# Reading a charged helical surface: an antibody Fv against a ferredoxin oxidoreductase domain

What does this binder have to hold on to? It covers two helical stretches and the loops beside them, a surface crowded with acidic and basic side chains and with only small hydrophobic patches between. The target is a pyruvate:ferredoxin oxidoreductase core domain-containing protein from Anaerolineae. Such enzymes oxidize pyruvate and pass the electrons to ferredoxin.

Target sequence: MDEVEGAEIGIIAFGTTRFAIEEARDRLAADGVKTSFMRLRALPVNDAVRDFVARYKRVYVIEMNRDGQMHAILQTEVPELATRLVSLAFLDGMPLTARWVVEAIDSN

The binder is an antibody Fv, a VH paired with a VL.

Starting binder: VH: QVQLQHSGGGLEQPGGSLRISCAASGFDFSKYGMSWVRQAPGKGLQWVSTIKAVPSITHYADSVRGRFTVSRDTSKNMVYLQMNSLRVEDTALYYCVKVNFGLGFWGQGTLVTVSS VL: DIQMTQSPATLSVSPGETVTLSCRASQSIRSFLAWYRHKAGQAPMILVSGDSGRASGAPARFSGSGYGTEFTLTITSLQSEDFAVYYCLQDYTSKQTFGQGTKVEVK

Predicted structure:
């Protein structure tokens, strides 16, 4: 977990490479967009995840699952904060890239 | 299919102003950033400015900051570049570019000539 | 600002050859590098996007590699439309910069 003071945006990633996300976060910071980051490796969702979602105005859920399954699970687990969760799910046979992450956040 | 249609180019004097425009179609304009890239005669490509989709954050090359303003009108699918305090070195072919995995799709450009 | 240096400045080659173009960044840009082909009288075309590989619609003969400061574009079996100017672009910072270009011309 990498929490950044003053960030209004959180990023949750499930089953993705940490490297691409770290590159994307550096690029967003160059635009003045601070982000905090949590990597999810397993279920069930615990209190640390709930606390993370509660800290930020908008939380992007990045997953290589076209249907956004992790996003749907999180909405069920933290229903009072569900409107903060934004699904960034993609499965097109290509690896997760930092450029994709930046452009997806810039579009949502 | 993606189309980017340019308009508004022409001849202007140093110190003058000109607005160039780009009409977008064939994609959800509200989801994509747009960039301006220019090429002066005999020179390479130069990035000029970018306007992001959400939020609409803008960035400028140092050579144009304070003089050029990029903007967009999502209701009309238009991106604009307002060019003030024009200089001879602003003479170039100006490309409107859809941002998609970088500078992904380019219009054919519009010529801006600045000379006295 | 990040400077992008392309080499060679000009490359004289025959159709069907395999060529490699180089791009060097003045500091690490990680994977934020893209390659473009620009034929006179046409709009530039994206060929390769950093860590995303070959761009949609780009011919299979184009491939890119590199990370950090050193990048290459390889064109296998050069076609007639490949005699053009090639640019690399960094967008690691908010101020994007192109290299000066490599002209690929017929021998």
């Amino acid at each position: 977990m990498d929490e950044v003071e003053g960030a209004e945006i959180g990023i949750i990633a499930f089953g993705t490479t940490r490297f691409a996300i770290e590159e994307a976060r550096d690029r967003l910071a160059a635009d003045g967009v601070k982000t905090s980051f949590m990597r999810l490796r397993a279920l069930p969702v615990n209190d640390a995840v709930r606390d993370f979602v509660a800290r930020y105005k908008r939380v992007y859920v990045i997953e290589m699952n076209r249907d956004g399954q992790m996003h749907a699970i999180l909405q069920t687990e933290v229903p009072e904060l569900a409107t903060r969760l934004v699904s960034l799910a993609f499965l097109d046979g290509m690896p997760l890239t930092a450029r994709w992450v930046v452009e997806a956040i810039d579009s949502n | 299919q993606v189309q980017l249609q340019h308009s508004g180019g022409g001849l202007e004097q140093p110190g003058g102003s000109l607005r160039i425009s780009c009409a977008a179609s064939g994609f959800d304009f509200s989801k994509y950033g747009m960039s301006w890239v220019r090429q002066a005669p005999g020179k390479g490509l130069q990035w000029v400015s970018t306007i992001k989709a959400v939020p609409s954050i803008t960035h400028y090359a140092d050579s144009v900051r304070g003089r050029f303003t990029v903007s967009r009108d999502t209701s009309k699918n238009m991106v604009y570049l307002q060019m003030n305090s024009l200089r001879v070195e602003d003479t170039a072919l100006y490309y409107c570019v859809k941002v998609n995995f970088g500078l992904g799709f380019w219009g054919q450009g519009t010529l801006v000539t600045v000379s006295s | 600002d990040i400077q992008m240096t392309q080499s060679p400045a000009t490359l004289s080659v025959s159709p069907g050859e395999t060529v490699t173009l180089s791009c060097r960044a003045s500091q690490s840009i990680r994977s934020f590098l893209a390659w473009y082909r620009h034929k006179a009288g046409q709009a530039p075309m994206i060929l390769v996007s950093g860590d995303s590989g070959r761009a949609s619609g780009a011919p299979a003969r184009f491939s890119g590699s590199g990370y950090g400061t050193e990048f290459t574009l390889t064109i296998t079996s050069l076609q007639s439309e490949d005699f053009a100017v090639y640019y690399c672009l960094q967008d690691y910072t908010s101020k994007q910069t192109f290299g000066q270009g490599t002209k690929v011309e017929v021998k």

Residues are numbered sequentially along each chain. Structures and binding outcomes alike are computed by models, not measured.

On the target, E23, D26, D31, E103 and D106 are acidic, R27 and R99 are basic, and A98, W100 and V102 add hydrophobic surface. In the starting model, VH K52 pairs with D31 and D106, VL R30 with D26, and VL D91 with R99. VL F32 lies across the middle, against E23, R27, A98, R99 and V102.

## 1. VL F32L/D91T/S94N

The first candidate changes three VL residues. F32 is the central aromatic, D91 forms a salt bridge with target R99 and a backbone hydrogen bond to R27, and S94 sits at the edge near R27, A30 and D31. Should we expect binding to stay intact, or to change?

It changes, much for the worse, by prediction. The model no longer settles on a dependable placement, so there are no new contacts to read. Losing an aromatic and a negative charge together probably hurts, but the shares can't be separated.

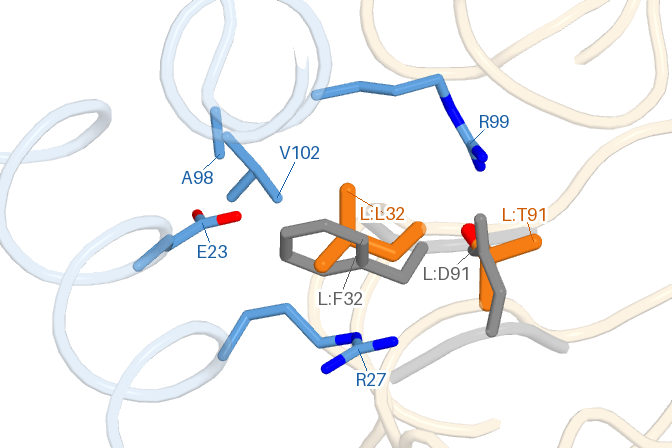
VL F32L/D91T laid onto the earlier design's pose near target E23, R27, A98, R99 and V102, with old side chains gray, new ones orange and target residues blue. Throughout, dashed lines are the polar contacts of just the one model drawn; some don't hold up in repeat predictions, and the text doesn't count them.

## 2. VH H59N with VL F32Y

Here VH H59, which hydrogen-bonds to target D31 and rests against it, becomes asparagine, while the central VL F32 gains a hydroxyl as tyrosine. Does this pair of mutations sacrifice binding strength?

Yes, a great deal of it is predicted to go. Again the model finds no trustworthy placement. One possible reason is that the added hydroxyl is a poor fit for F32's packed position, but H59N changed too and may be responsible.

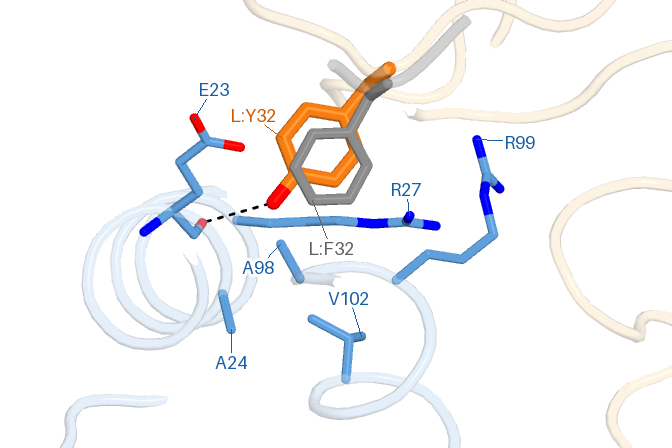
VL F32Y beside target E23, A24, R27, A98, R99 and V102.

## 3. VL D51E/T93I

VL D51 lies against target T97 and hydrogen-bonds to the backbone of A98, though its charge sits close to that of E23. VL T93 only grazes R27. True or false: compared with the running best, D51E/T93I changes binding very little?

True, as far as the model can tell, so the running best stays. E51 loses its steady contacts, I93 remains peripheral, and VL S31 gains a backbone hydrogen bond to E23. Keeping the negative charge at 51 may help explain the tolerance.

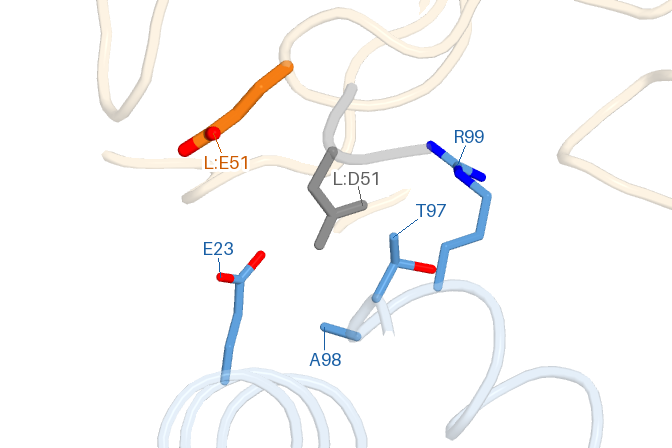
VL D51E beside target E23, T97, A98 and R99.

## 4. VL Y92F

This single mutation removes a hydroxyl. VL Y92 offers the target a backbone hydrogen bond to R27, with no side-chain contact of note. Leave binding intact, or change it?

Change it, for the better, says the prediction, and Y92F is carried forward. F92 keeps the backbone bond and now packs against D26, R27 and A30. The less polar ring probably suits this contact. Nearby, VL S94 also picks up hydrogen bonds to D31.

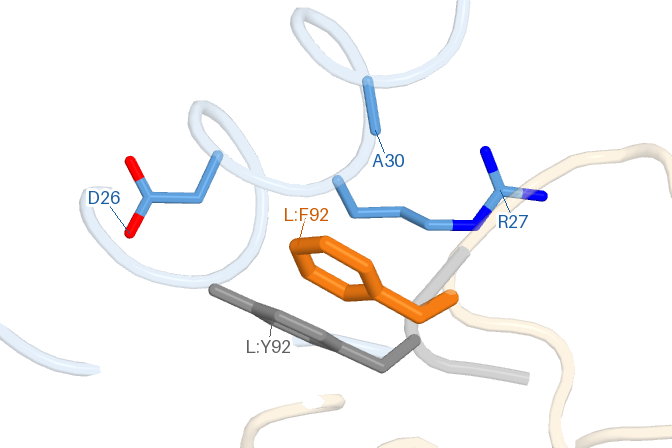
VL Y92F beside target D26, R27 and A30.

## 5. VL S52E/K95P

VL S52 sits at the margin near target T97, and VL K95 has no steady contact with the target. If both change, is binding strength sacrificed?

No, predicted strength improves, and both mutations join the running best. E52 hydrogen-bonds to T97 and packs on T97 and R99; a negative charge near basic R99 is plausibly favorable. P95 still touches nothing, so the contacts don't show whether it contributes.

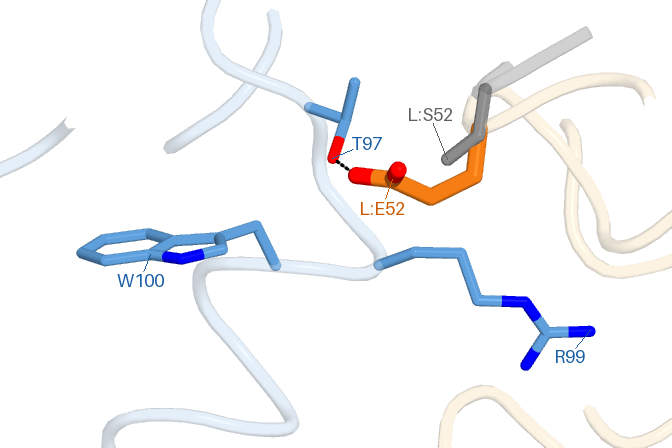
VL S52E beside target T97, R99 and W100.

## 6. VH Y32W/N100K

Both mutations fall near target E103. VH Y32 merely skirts it, while VH N100 hydrogen-bonds to it. True or false: the swap to tryptophan and lysine makes very little difference?

True, according to the prediction, and neither mutation is kept. W32 now packs on E103, but K100 loses the hydrogen bond and hovers at the edge. A gain and a loss at the same residue may roughly cancel.

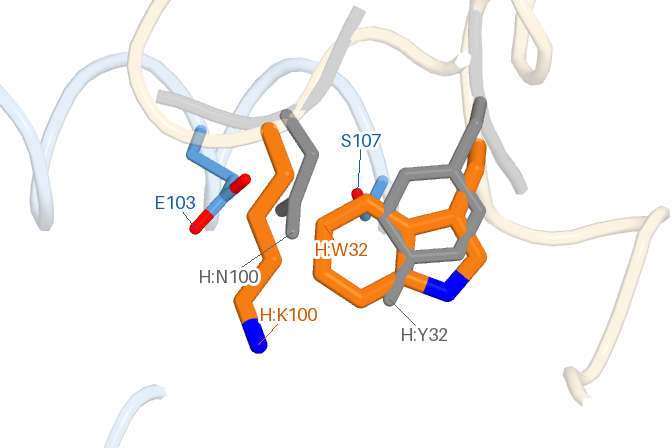
VH Y32W/N100K beside target E103 and S107.

## 7. VH H59T with VL D51S

In the running best, VH H59 hydrogen-bonds to target D31. VL D51 packs on T97 and A98 and hydrogen-bonds to the backbone of A98 and R99. Should we expect two smaller side chains to leave binding intact?

No: the predicted change is large and for the worse. The model can't place this candidate reliably. Serine removes the charge at 51, which may matter near R99, but H59T could be just as much to blame.

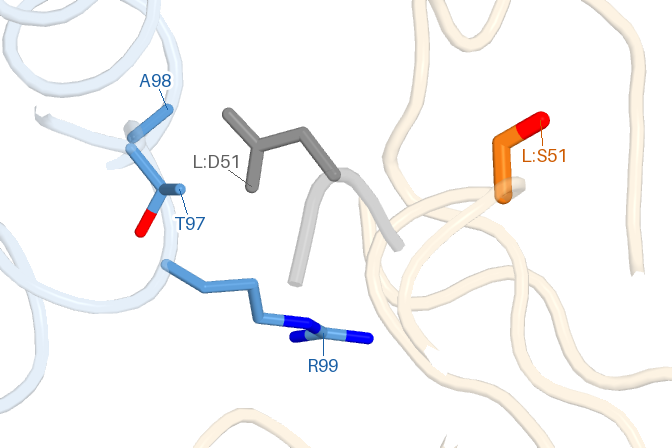
VL D51S laid onto the earlier design's pose near target T97, A98 and R99.

## 8. VH K31N

VH K31 reaches target S107 through a backbone hydrogen bond. Asparagine is shorter and uncharged. Does this lone mutation sacrifice binding strength?

Yes, heavily, in the model's estimate. Yet N31 keeps the backbone bond. The losses lie elsewhere: VH H59 lets go of D31, and VL D51 loses its contacts with A98. Why a change at 31 should disturb them, the contacts don't explain.

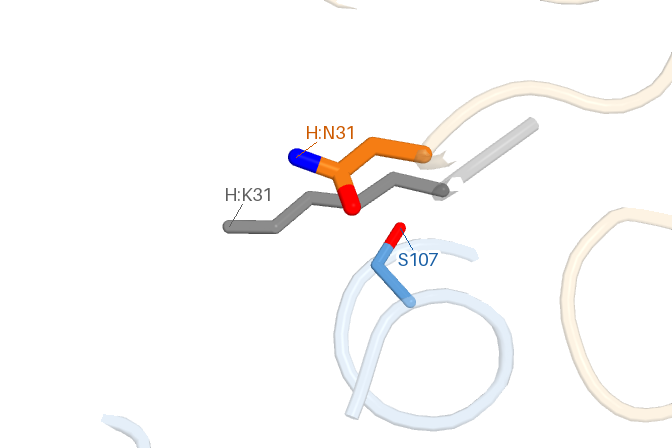
VH K31N beside target S107.

## 9. VH V99N

VH V99 sits at the fringe of the interface, only just within reach of target E103. Exchanging it for asparagine swaps a hydrophobic side chain for a polar one. True or false: binding barely changes?

True, by prediction, and the running best keeps V99. N99 is just as marginal, and no other contact shifts. A side chain that does so little at the interface probably has little to lose.

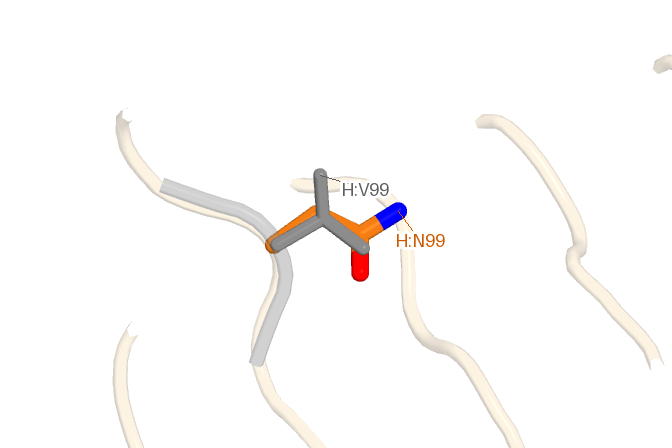
VH V99N, with no target residue close enough to be drawn.

## 10. VL S49Y/F92L

VL S49 hydrogen-bonds to target R99, and VL F92 packs on D26, R27 and A30. The candidate enlarges the first and replaces the second's ring with leucine. Will binding stay intact?

It is predicted to change, much for the worse. Y49 packs on R99 but loses the hydrogen bond; L92 keeps its packing only with R27. VL D51 also loses its hold on T97 and A98. Leucine's smaller, non-aromatic side chain may cover less here, though S49Y shares the suspicion.

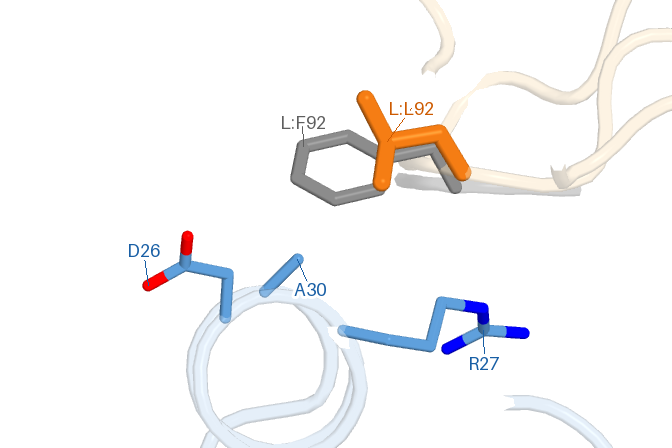
VL F92L beside target D26, R27 and A30.

## 11. VH G102P with VL A34V/D51Y

VH G102 and VL A34 both lie at the margin near target R99, while VL D51 holds T97 and the backbone of A98 and R99. Do these three mutations cost binding strength?

Yes, the predicted cost is large. P102 loses steady contact, V34 stays marginal, and Y51 only brushes T97. VH F101 also stops packing on W100. Replacing an acid with a bulky neutral ring may be part of it, but three changes came together.

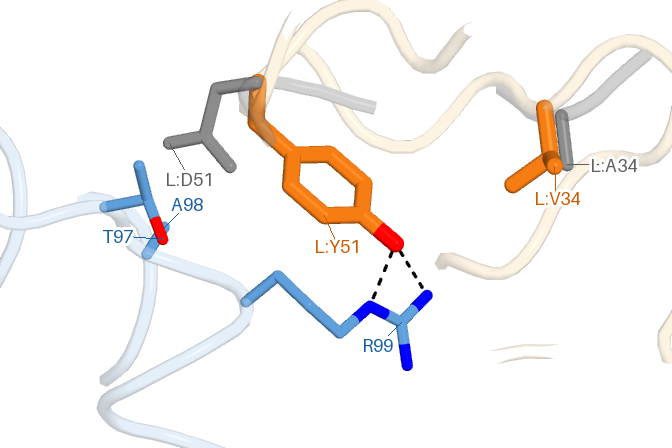
VL D51Y/A34V beside target T97, A98 and R99.

## 12. VH F101L with VL A34F/F92W

VH F101 packs on target R99, W100 and E103, VL F92 on D26, R27 and A30, and VL A34 is marginal near R99. True or false: reshuffling these hydrophobic side chains changes little?

False; binding is predicted to deteriorate. L101 keeps its backbone bond to E103 but loses W100, perhaps for want of an aromatic ring. F34 gains packing on R99, while W92 trades A30 for E23. No single mutation can be blamed.

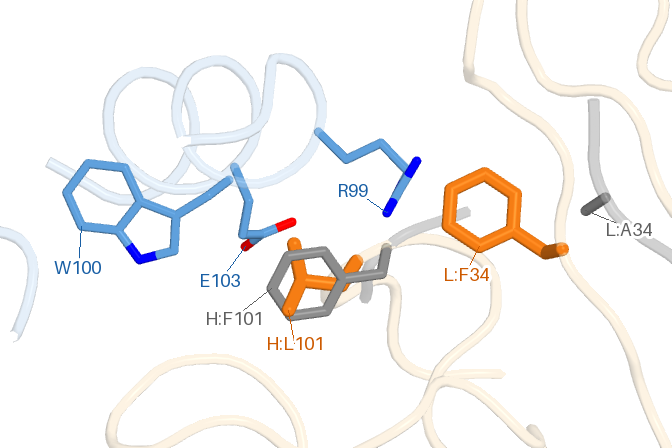
VH F101L and VL A34F beside target R99, W100 and E103.

## 13. VH N100K/G102E

VH N100 hydrogen-bonds to target E103, and VH G102 lies close to R99 without a firm contact. Does adding a positive and a negative charge leave binding intact?

No, the model expects it to worsen. E102 does form a salt bridge with R99, as opposite charges should, but K100 loses its hydrogen bond. VH H59 also loses D31, and VH F101 loses W100. One new ion pair apparently doesn't pay for the rest.

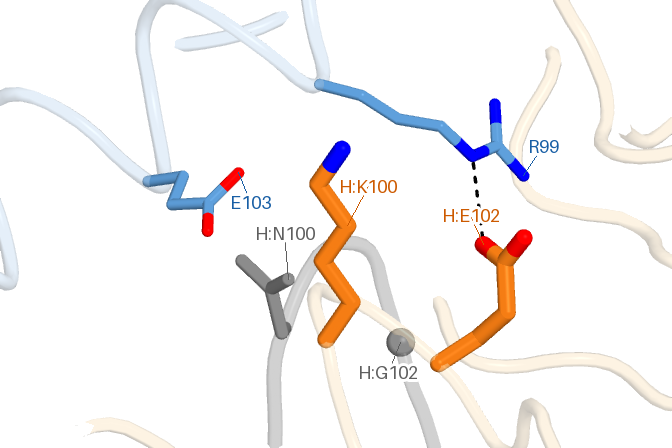
VH G102E/N100K beside target R99 and E103.

## 14. VL S49E/D51V

VL S49 hydrogen-bonds to target R99; VL D51 grips T97, A98 and the nearby backbone. The candidate adds an acid at 49 and removes one at 51. Is binding strength sacrificed?

Yes, by a wide margin in the prediction. E49 packs on R99, but V51 has no steady contact, and VL E52 loses both T97 and R99. Valine brings neither charge nor polarity to 51, a likely handicap, though S49E clouds the verdict.

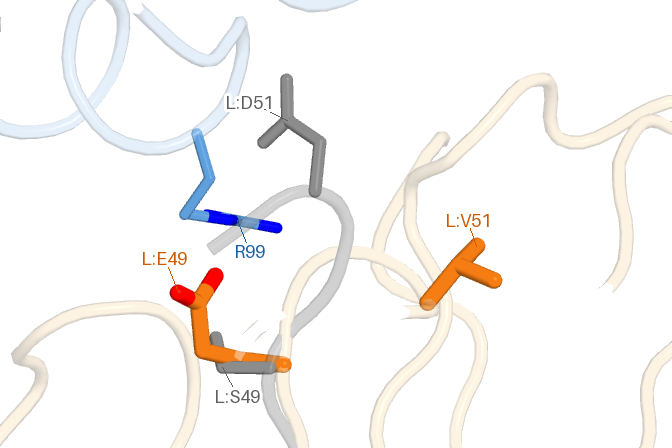
VL D51V/S49E beside target R99, with the old binder laid onto the new pose.

## 15. VH H59F with VL D51S/F92H

Three contact residues change at once: VH H59, bonded to target D31; VL D51, at T97, A98 and R99; and VL F92, packed on D26, R27 and A30. True or false: binding hardly moves?

False; it is predicted to deteriorate badly. The model offers no reliable placement, hence no new contacts. Losing the acid at 51 and making 92 more polar are both plausible causes, but nothing here separates them from H59F.

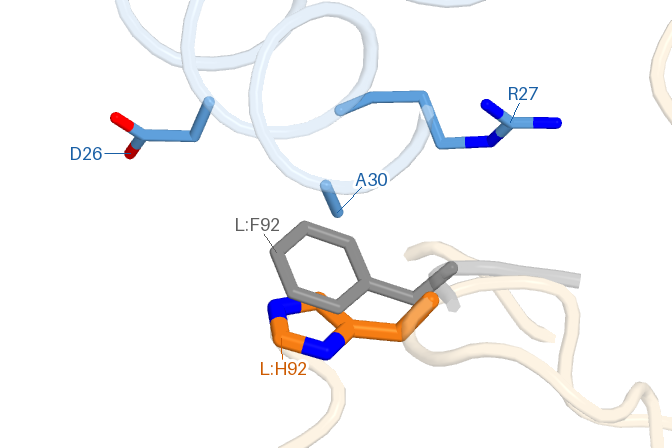
VL F92H laid onto the earlier design's pose near target D26, R27 and A30.

## 16. VH K31N with VL R30K/Q96K

VH K31N returns, now with company. VH K31 has its backbone bond to target S107, VL R30 packs on E23 and pairs with D26, and VL Q96 touches nothing steadily. Should binding stay as it is, or change?

Change, for the better, by prediction, and all three mutations are carried forward. N31 packs on S107, K30 preserves R30's contacts, and K96 forms a salt bridge with D31 despite sitting near basic R27. That new pairing of opposite charges is a likely contributor, though the three weren't tested apart.

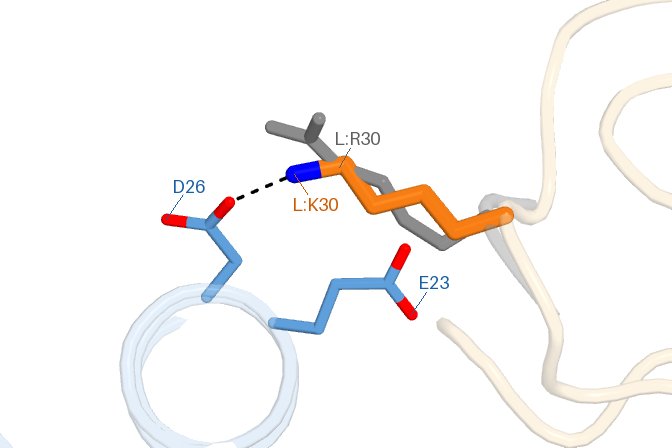
VL R30K beside target E23 and D26.

## What this target wants from a binder

The overall best is this last candidate, predicted to bind far better than the start. It carries VH K31N and VL R30K, S52E, Y92F, K95P and Q96K.

Final binder: VH: QVQLQHSGGGLEQPGGSLRISCAASGFDFSNYGMSWVRQAPGKGLQWVSTIKAVPSITHYADSVRGRFTVSRDTSKNMVYLQMNSLRVEDTALYYCVKVNFGLGFWGQGTLVTVSS VL: DIQMTQSPATLSVSPGETVTLSCRASQSIKSFLAWYRHKAGQAPMILVSGDEGRASGAPARFSGSGYGTEFTLTITSLQSEDFAVYYCLQDFTSPKTFGQGTKVEVK

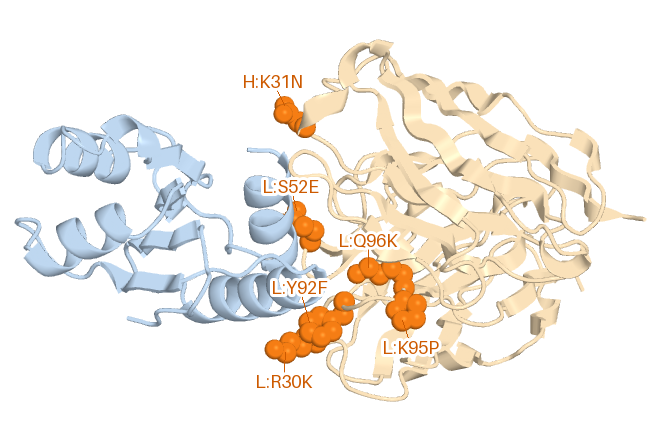
The whole final complex, target pale blue and binder pale orange, with side chains that differ from the start as orange spheres.

What do the predictions favor? First, matched charges. Against the target's acids, they favor lysine at VH 52 and VL 96, and lysine or arginine at VL 30. Near R99, they favor acids at VL 51, 52 and 91. At 51, glutamate was tolerated, while serine, valine and tyrosine all came with large losses, always alongside other mutations.

Second, aromatic rings in the right places. Phenylalanine at VL 92 is the best supported, since Y92F was tried alone. Leucine, tryptophan and histidine there all appeared in weaker combinations. Phenylalanine at VL 32 and VH 101 also looks worth keeping, and so does histidine at VH 59, beside D31, though no change at these three was isolated.

Third, caution about context. VH K31N was predicted to be harmful alone yet sat in the best combination, so it is best judged with its partners. A new contact is no guarantee either: the salt bridge from VH G102E came with a worse prediction. And at the fringe, as with VH V99N, expect little to change.